# An antibody Fv against the toxin HicA

A proline flanked by glycines, where a loop turns into a helix, marked the middle of this site on the bacterial toxin HicA. The binder was an antibody Fv. All structures and effects described here came from computational prediction, and real binding may differ.

Target sequence: MTAKQLVKILKKHGFVLDSSEGSHQHYTHPDRPSKITIPVHPGKIIGPGLLKAIIRQARLKPEDIFK

Starting Fv: VH: QVQLPESGPRLVKPSETLSLTCSVSGESISKSGRLWTWIRQHPGKGLEWIGNIYSSGITNYSPSLKTRLTISIDTSKNQFYLRLNSATAADTAVYYCARIGRYTSSDSDTDDDQDVWGQGTTVTVSS VL: DIVMTQSPLSLPVTPGEPASISCRSSQSLLYNGDDNFLDWYLQKPGQSPQLLIYLASNRASGVPDRFSGSGSGTYFTLKISRVEAEDVGVYYCMQDVELPITFGQGTKVEIK

Computed backbone of the complex, before any changes:
């Protein structure tokens, strides 16, 4: 899953871009305490460790990511 | 206890297909969010990630192997597989299957987050 | 690809003395606040790799207190406060932030 694909899912669940620093984008949700940092490297696939952490911090289910 | 024994031919001829099986015991391979991984280690060298498959069937492959590599899953047999076409001597290695756990700083109590590795199986590609 | 570079590659040690291994990554592994996605593995002779440290500084279950991890961003250290004979083997750092998953070259720790 690329950063672009993951950002699309986060936006579908109400997250919005809060700030950017270099290749990193920070997403927030008004009703949730989580701040999600996404490494945006064109054509690169987010690793399984970071992806699992993001799913948990965003309070998503694996099904929301792996349809 | 979850266990992941590897099996398959130990000798493969050049140009033939290297095929390995990882048999999962102690849990269902179809549990949501599980990541089933192949890693290899060349003689006297370090660890190399080959690829993985999620229980959903979604795969990720090492770019260096992608054109020759297929990883698949059979939930009815509780197994996942490695197929590496057009084998060469450079594919000689110990092959491990693994369920790589992932922890967060806030995660303290799920056994999904523990590493489980197979014992490894040596595959030699030689004429 | 994220390149993981370990130093030293060979580390002869005297039992009872401290040991230190470093790992550098070509990109930051710090994400989602203060989580560093850097793991340390030990492969004892004739065995499969085993997880020692996850998220840079947390000991895996059953790992003795003499093992500690530290660092952030692109530079990480594994320390053994008092080396024991059972600590011999090859130590690897690993990242799983970005595919391909990559390991350091390994540091062989052996008794001199």
């Amino acid at each position: 899953m690329t950063a672009k694909q993951l950002v699309k899912i986060l936006k579908k669940h109400g997250f919005v871009l809060d700030s950017s620093e270099g290749s990193h984008q920070h997403y927030t949700h008004p009703d949730r305490p989580s701040k999600i940092t996404i490494p945006v490297h064109p054509g690169k696939i987010i690793g399984p460790g970071l992806l699992k952490a993001i799913i948990r911090q965003a309070r998503l289910k694996p099904e929301d990511i792996f349809k | 206890q979850v266990q992941l024994p590897e099996s398959g031919p130990r000798l493969v001829k050049p140009s033939e297909t290297l095929s390995l099986t990882c048999s999962v015991s102690g849990e269902s391979i179809s549990k949501s969010g599980r990541l089933w991984t192949w890693i290899r280690q060349h003689p006297g060298k370090g660890l190399e990630w080959i690829g993985n498959i999620y229980s959903s069937g979604i795969t990720n492959y090492s770019p260096s192997l992608k054109t020759r590599l297929t990883i698949s899953i059979d939930t009815s047999k509780n197994q996942f597989y490695l197929r590496l076409n057009s084998a060469t001597a450079a594919d000689t290695a110990v092959y491990y299957c693994a369920r790589i756990g992932r922890y967060t700083s806030s995660d303290s109590d799920t056994d999904d987050d523990q590493d489980v590795w197979g014992q490894g199986t040596t595959v030699t590609v030689s004429s | 690809d994220i390149v993981m570079t370990q130093s030293p590659l060979s580390l002869p040690v005297t039992p009872g003395e401290p040991a230190s291994i470093s790992c550098r990554s070509s990109q930051s592994l710090l994400y989602n606040g203060d989580d560093n996605f850097l793991d340390w593995y030990l492969q004892k002779p004739g065995q499969s790799p085993q997880l020692l440290i996850y998220l840079a500084s947390n000991r895996a279950s059953g790992v003795p207190d003499r093992f500690s991890g530290s660092g952030s961003g692109t530079y990480f250290t594994l320390k053994i406060s008092r080396v024991e004979a059972e600590d011999v083997g090859v130590y690897y750092c690993m990242q799983d932030v970005e595919l391909p998953i990559t390991f350091g070259q390994g540091t062989k720790v052996e008794i001199k």

The prefixes H: and L: mark the binder's heavy and light chains, each numbered sequentially, and unprefixed residues belong to the target. Each candidate was built on and compared with the reference, the best design up to that point.

In the starting model, CDR-L3 followed the target from K44 past the central proline, P48, and made backbone hydrogen bonds with I45, G47 and G49. CDR-L1 and CDR-H3 met the helix beyond, while CDR-H2 rested on F66.

## The H41 loop and the F66 edge

For the H:S56R + H:D107N + L:E98I variant, predicted affinity declined sharply. H:S56 had only grazed F66, but H:D107 had formed a salt bridge with R56, and L:E98 had hydrogen-bonded to H41 while lying against K44. Removing acids and adding an arginine plausibly suited this basic surface poorly, although the variant could not be placed reliably enough to tell.

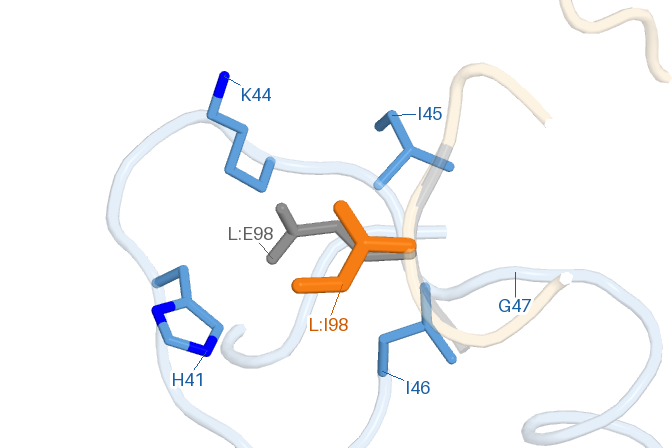
L:E98I near H41 and K44, with the old side chain in gray, the new one in orange and target residues in blue. Throughout, dashed lines are the polar contacts of just the one model drawn; the text follows the consensus of the predictions, so the two can differ.

The next candidate was H:Y54F + H:I58V, and the predicted outcome was a loss of affinity. Both original CDR-H2 residues had rested on F66. The substitutions removed only a hydroxyl and a methyl group, and without a dependable model of the complex the cause remained unclear.

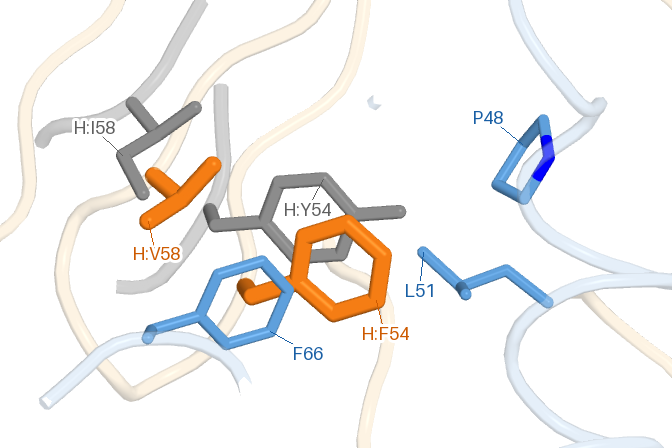
H:Y54F + H:I58V beside P48, L51 and F66.

The H:N60F + L:E98P variant's computed affinity decreased greatly, and its position on the target was uncertain. H:N60, in CDR-H2, had just brushed I45. Proline at L:98 could not supply the hydrogen bond to H41 and may have distorted CDR-L3, though crowding by the new phenylalanine was also possible.

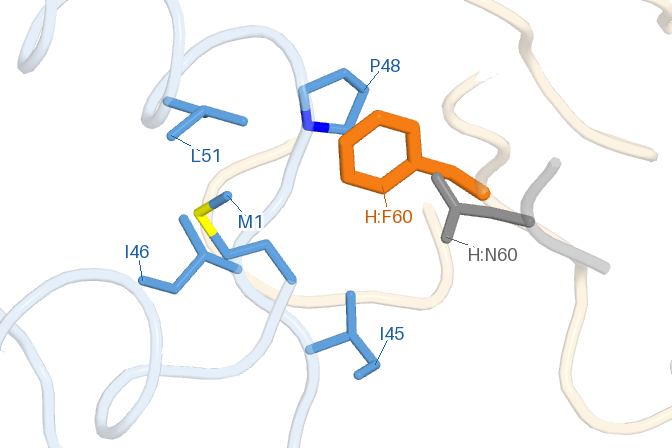
H:N60F near I45, I46 and P48.

## The turn around P48

After H:D112S + L:L99W, the binder likely bound far more loosely. H:D112, in CDR-H3, had made no lasting contact, whereas L:L99 had lain against I45 and G47 and shared a backbone hydrogen bond with I45. Tryptophan may have been too broad there, but no trustworthy pose emerged to show it.

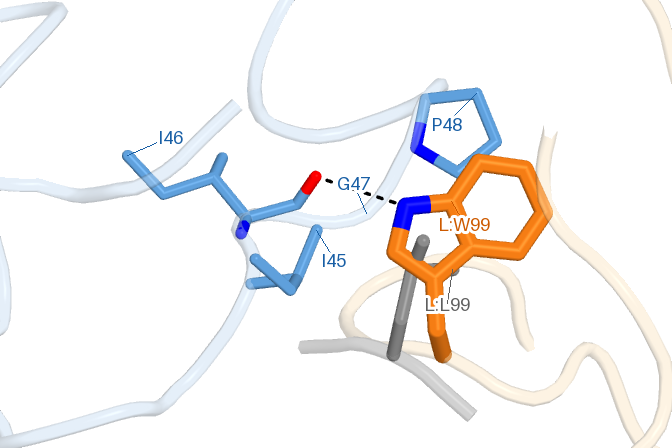
L:L99W beside the target segment from I45 to P48.

Bearing H:G33Y + L:V97L, the binder was predicted to bind less strongly. H:G33, in CDR-H1, had skimmed P62, while L:V97 had touched L50 and hydrogen-bonded to G47 through the backbone. Both substitutions added bulk, and the uncertain model could not show whether either fitted.

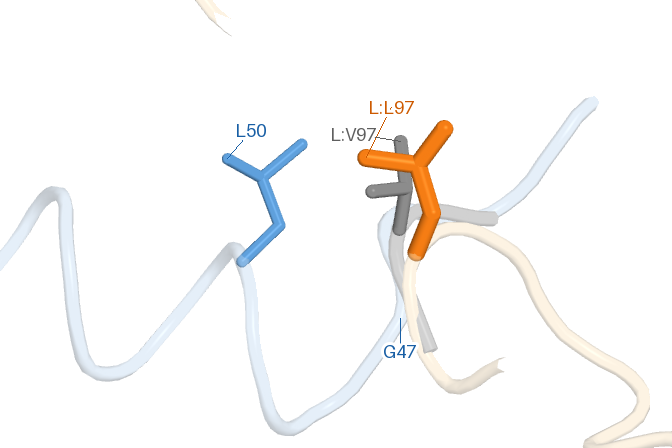
L:V97L next to G47 and L50.

The H:G33R + L:D96I + L:L99R substitutions greatly reduced predicted affinity and left no reliable binding position. L:D96 had sat against P48 and G49, with a backbone hydrogen bond to G49. The candidate removed that acid and put positive charges near P62 and I45, probably a poor match for nonpolar patches on a lysine-rich target.

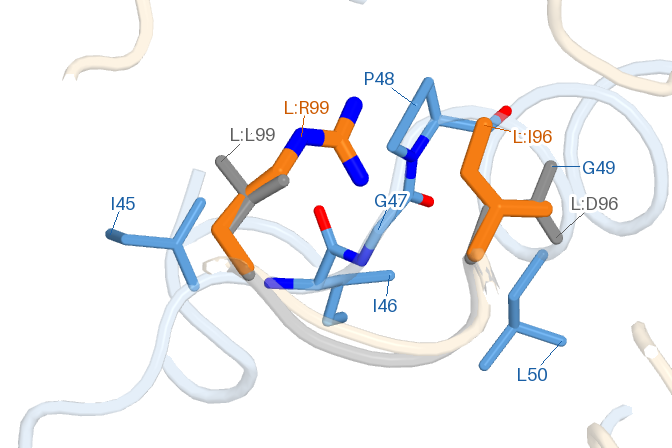
L:L99R + L:D96I along I45 to L50, with the variant laid onto the earlier design's pose.

For the H:L35H + L:D96E + L:L99Y variant, modelled affinity declined. H:H35, in CDR-H1, still met P48 as leucine had. L:E96 added a hydrogen bond to the G49 backbone, and L:Y99 extended the leucine's contacts to I46 and P48. Elsewhere, L:Y31 shifted from H24 and P39 toward T37, I54 and Q57, and H:I58 left F66. The contacts did not clearly explain the decline, though a polar histidine may have suited the proline less well.

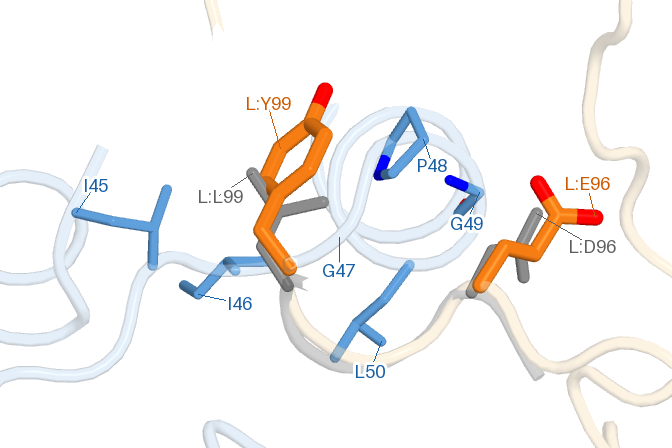
L:L99Y + L:D96E along the target from I45 to L50.

## The helix face at K52 and R56

The CDR-H3 candidate H:Y103F + H:T104S + H:D107Y had a predicted gain of affinity and became the reference. H:Y107 lay against R56 without the aspartate's salt bridge, H:S104 gave up the threonine's contact with A53, and H:103 made no stable contact before or after. In CDR-L1, L:Y31 moved from H24 and P39 to T37 and I54, taking over from L:N32 in bonding to the T37 backbone. Tyrosine can stack on arginine, but no single substitution could be credited.

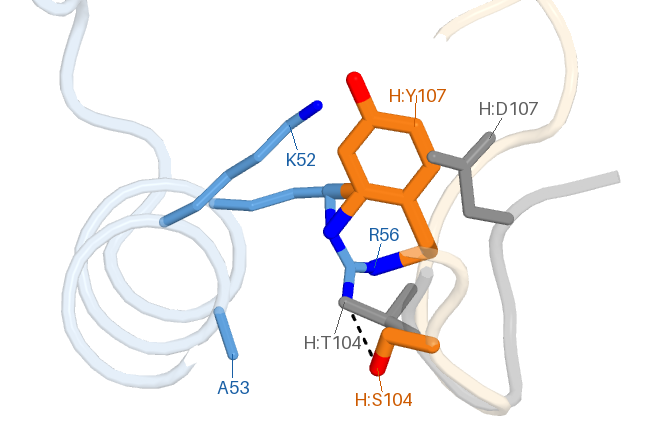
H:D107Y + H:T104S facing K52, A53 and R56.

The H:S106G + H:D113A + L:E98D variant's expected affinity decreased steeply, with no dependable pose. In the reference, H:S106 had hydrogen-bonded to Q57, H:D113 had paired with K52, and L:E98 had lain against K44. Glycine and alanine could not make those polar interactions, and the shorter aspartate may have lacked reach.

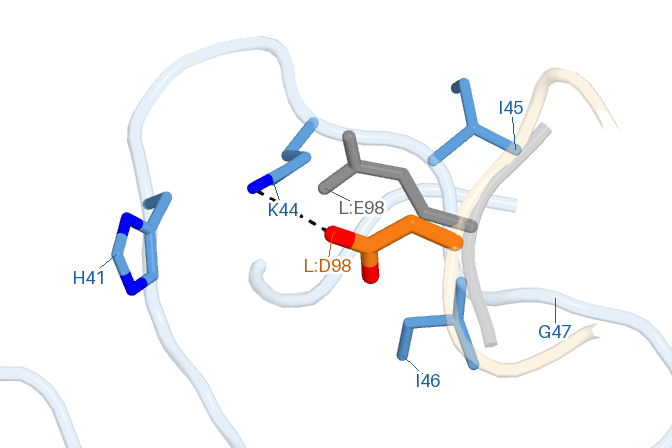
L:E98D near H41 and K44.

## Around P62 and F66

After H:S32N + H:I58M + L:D96Y, the binder likely bound much more loosely and could not be placed with confidence. H:S32 had hydrogen-bonded to E63, and H:I58 had touched F66. The side chain of L:D96 had accepted a hydrogen bond from the G49 backbone. Acids suit the exposed amides at the start of a helix, so tyrosine was a plausible cause.

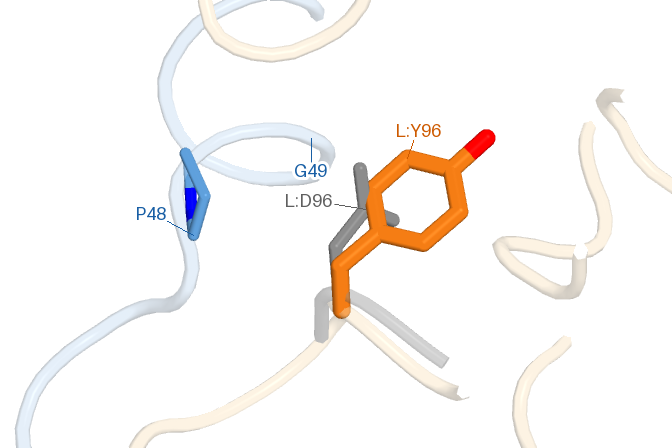
L:D96Y beside P48 and G49.

Bearing H:I58G + H:R102Y, the binder was predicted to bind with about unchanged strength, and the reference was kept. Glycine lost the contact with F66, and H:Y102 only grazed K52, much as the arginine had grazed G49 and K52. L:D96 gained a backbone hydrogen bond with L50, while H:Y107 left R56. Neither original side chain seemed essential, unless opposing effects cancelled.

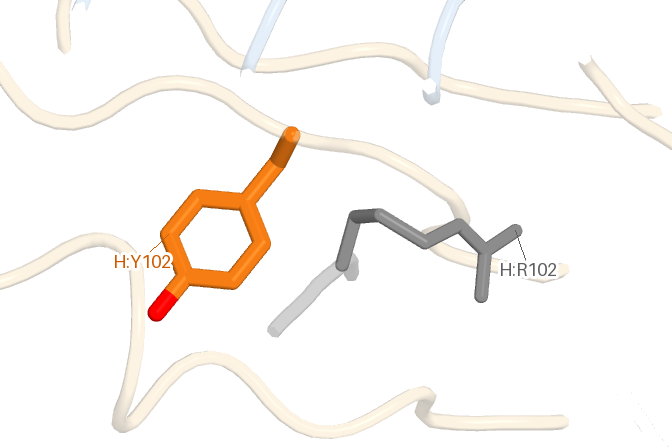
H:R102Y with the old binder laid onto the new pose and no target residue close enough to draw.

The H:G33S + H:S56H + L:V97L substitutions reduced computed affinity. H:S33 only brushed K52 and P62, and H:H56 made glancing contact with P62 and F66 where serine had sat firmly against F66. L:L97 kept the valine's contacts with G47 and L50, and L:L99 newly reached P48. Both candidates containing L:V97L had now fallen behind, hinting that valine fitted better, although the contacts did not show why.

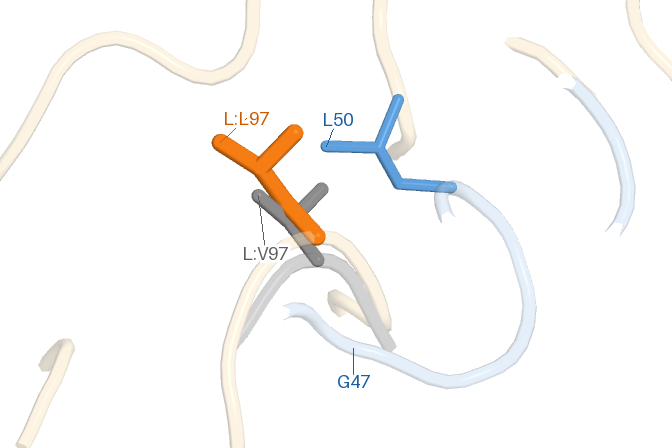
L:V97L alongside G47 and L50.

For the H:G33I + H:Y107Q variant, predicted affinity improved, and this became the reference. H:I33 settled against P62 and F66, where glycine had scarcely reached P62. H:Q107 lost the tyrosine's contact with R56, and H:D113 lost its salt bridge with K52. Covering the nonpolar patch with an aliphatic side chain was the likeliest benefit, although the substitutions were not tested separately.

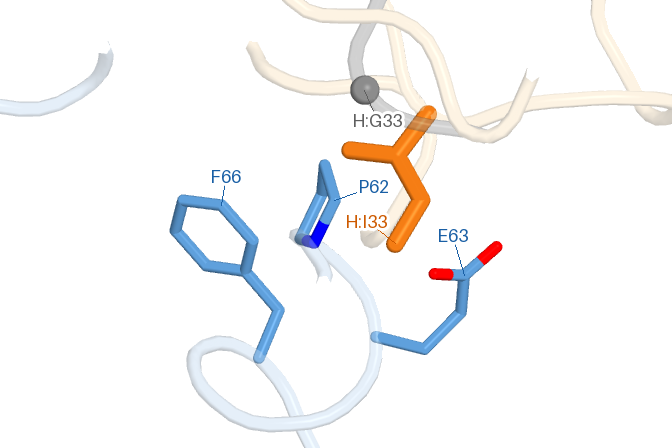
H:G33I near P62, E63 and F66.

## CDR-H3 and CDR-L3 on either side of the helix

Next came H:F103I + H:S105N, with a large predicted loss of affinity. In the current reference, H:F103 lay among L51, K52, I55, P62 and F66, contacts not seen when it was first introduced, and H:S105 lightly touched P62. Neither replacement held a stable contact. Isoleucine was probably too short and differently shaped to fill the ring's place.

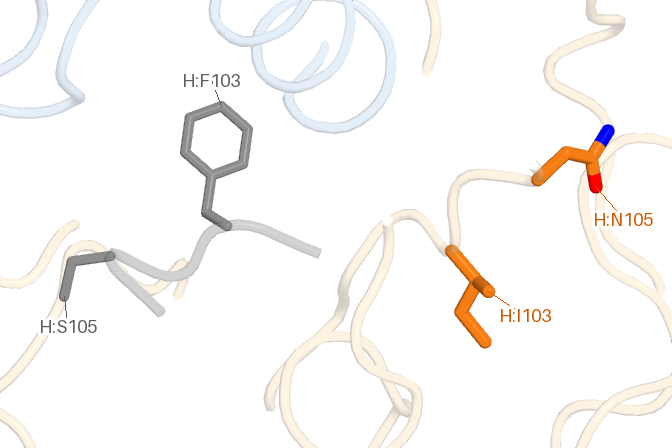
H:F103I + H:S105N with the old binder laid onto the new pose and no target residue within drawing range.

The H:F103M + L:L99W variant's modelled affinity decreased greatly, and no reliable pose was found. Flexible methionine replaced the ring between L51 and F66, while tryptophan again replaced the leucine against I45 and G47. Both positions had been changed in earlier candidates with large predicted losses, so either could have been responsible.

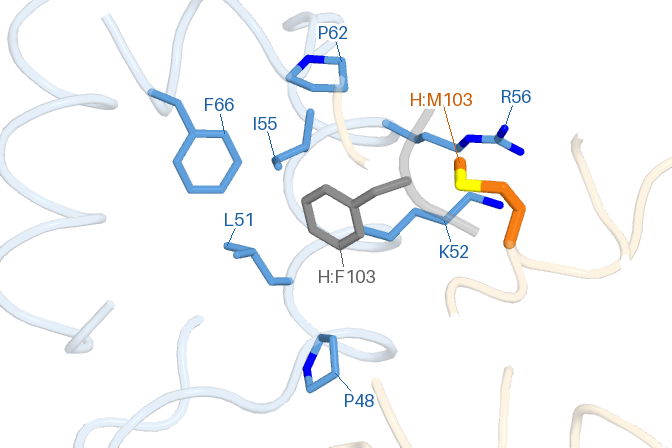
H:F103M among L51, K52, I55, P62 and F66, with the variant laid onto the earlier design's pose.

After H:D109K + L:E98D, the binder likely bound far more loosely, and its placement was again uncertain. H:D109 had formed a salt bridge with R56, which lysine would be expected to repel. L:E98 had reached H41 and K44. Aspartate preserved its charge, but the shorter side chain may have fallen short of them.

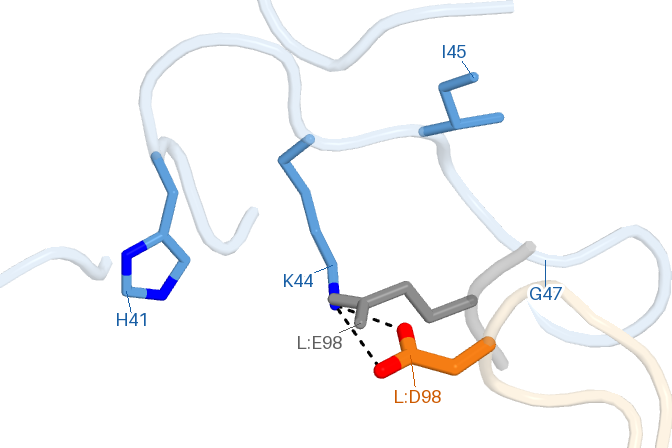
L:E98D facing H41 and K44.

Bearing H:I58P + L:L99Y, the binder was predicted to bind more strongly and became the reference. H:P58 retained the contact with F66. L:Y99 kept the backbone bond with I45 and spread across I45, I46, G47 and P48, suggesting that its flat ring covered the turn better than leucine. The earlier decline with L:L99Y may therefore have come from H:L35H or L:D96E, though proline could also have helped here.

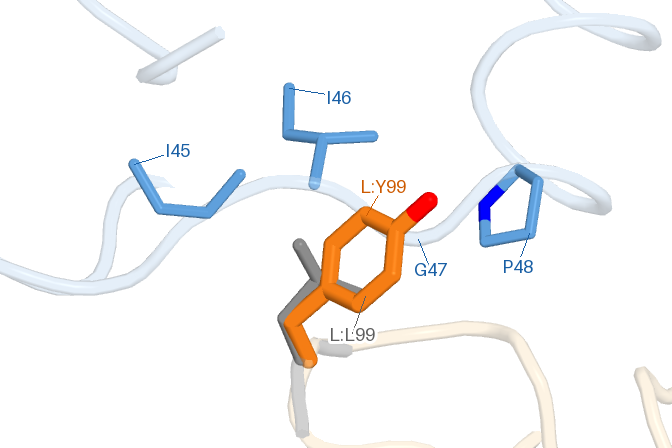
L:L99Y against I45, I46, G47 and P48.

The H:S105R + L:D96S substitutions sharply reduced predicted affinity. H:R105 lost the serine's contact with P62, while L:S96 kept both the P48 contact and the backbone bond with G49. H:F103 slid from L51 and I55 toward P48 and G49, and H:I33 left F66. The bulky arginine may have dislodged this nonpolar cluster, although losing the acid at the helix start could also have mattered.

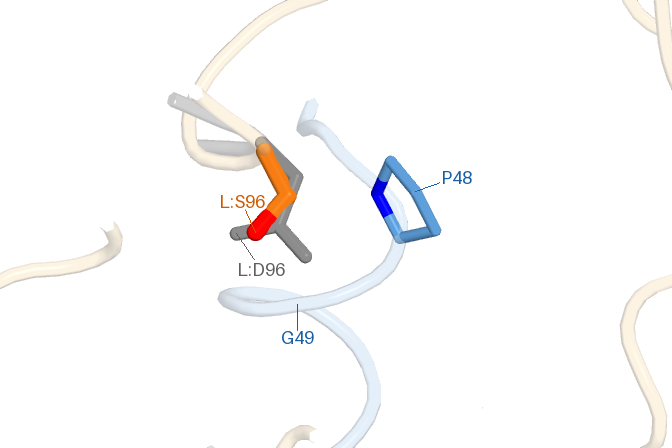
L:D96S next to P48 and G49.

## The interface as a whole

The best design was the H:I58P + L:L99Y candidate. Relative to the start, it carried H:G33I + H:I58P + H:Y103F + H:T104S + H:D107Q + L:L99Y. It was predicted to bind far better than the starting Fv, with moderate confidence in the modelled interface.

Final Fv: VH: QVQLPESGPRLVKPSETLSLTCSVSGESISKSIRLWTWIRQHPGKGLEWIGNIYSSGPTNYSPSLKTRLTISIDTSKNQFYLRLNSATAADTAVYYCARIGRFSSSQSDTDDDQDVWGQGTTVTVSS VL: DIVMTQSPLSLPVTPGEPASISCRSSQSLLYNGDDNFLDWYLQKPGQSPQLLIYLASNRASGVPDRFSGSGSGTYFTLKISRVEAEDVGVYYCMQDVEYPITFGQGTKVEIK

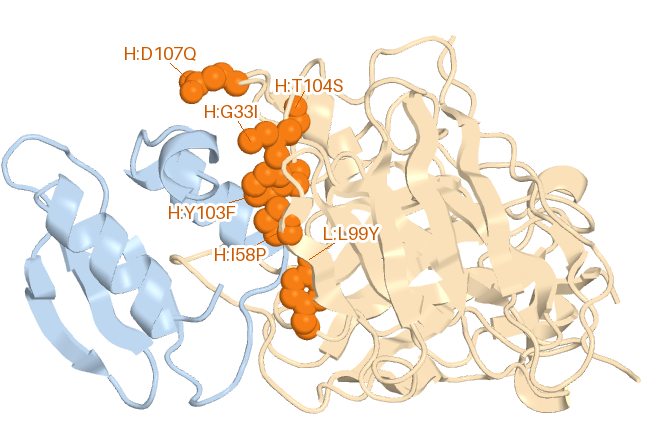
The whole final complex, with the target in pale blue, the binder in pale orange and side chains that differ from the start as orange spheres.

The predictions favored a CDR-L3 that bonded to the backbone of I45, G47 and G49, with aspartate at L:96, valine at L:97, glutamate at L:98 reaching H41 and K44, and tyrosine at L:99 covering the turn. H:L35 and L:I101 gave P48 nonpolar partners, while L:Y31 and L:F37 covered L50.

On the patch formed by L51, I55, P62 and F66, the models favored phenylalanine at H:103, isoleucine at H:33 and a small serine at H:105, with H:Y54 and H:P58 also resting on F66. Acids suited the basic residues nearby: H:D109 paired with R56, H:D112 with K52 and R56, and L:D1 with K44. A salt bridge from H:107 appeared dispensable.

Because substitutions always came in groups, the evidence against any one of them was indirect. The predictions nonetheless argued against adding arginine or lysine at this interface, replacing L:D96 or L:E98, enlarging L:V97, putting tryptophan at L:99, or exchanging the H:F103 ring for a nonaromatic side chain.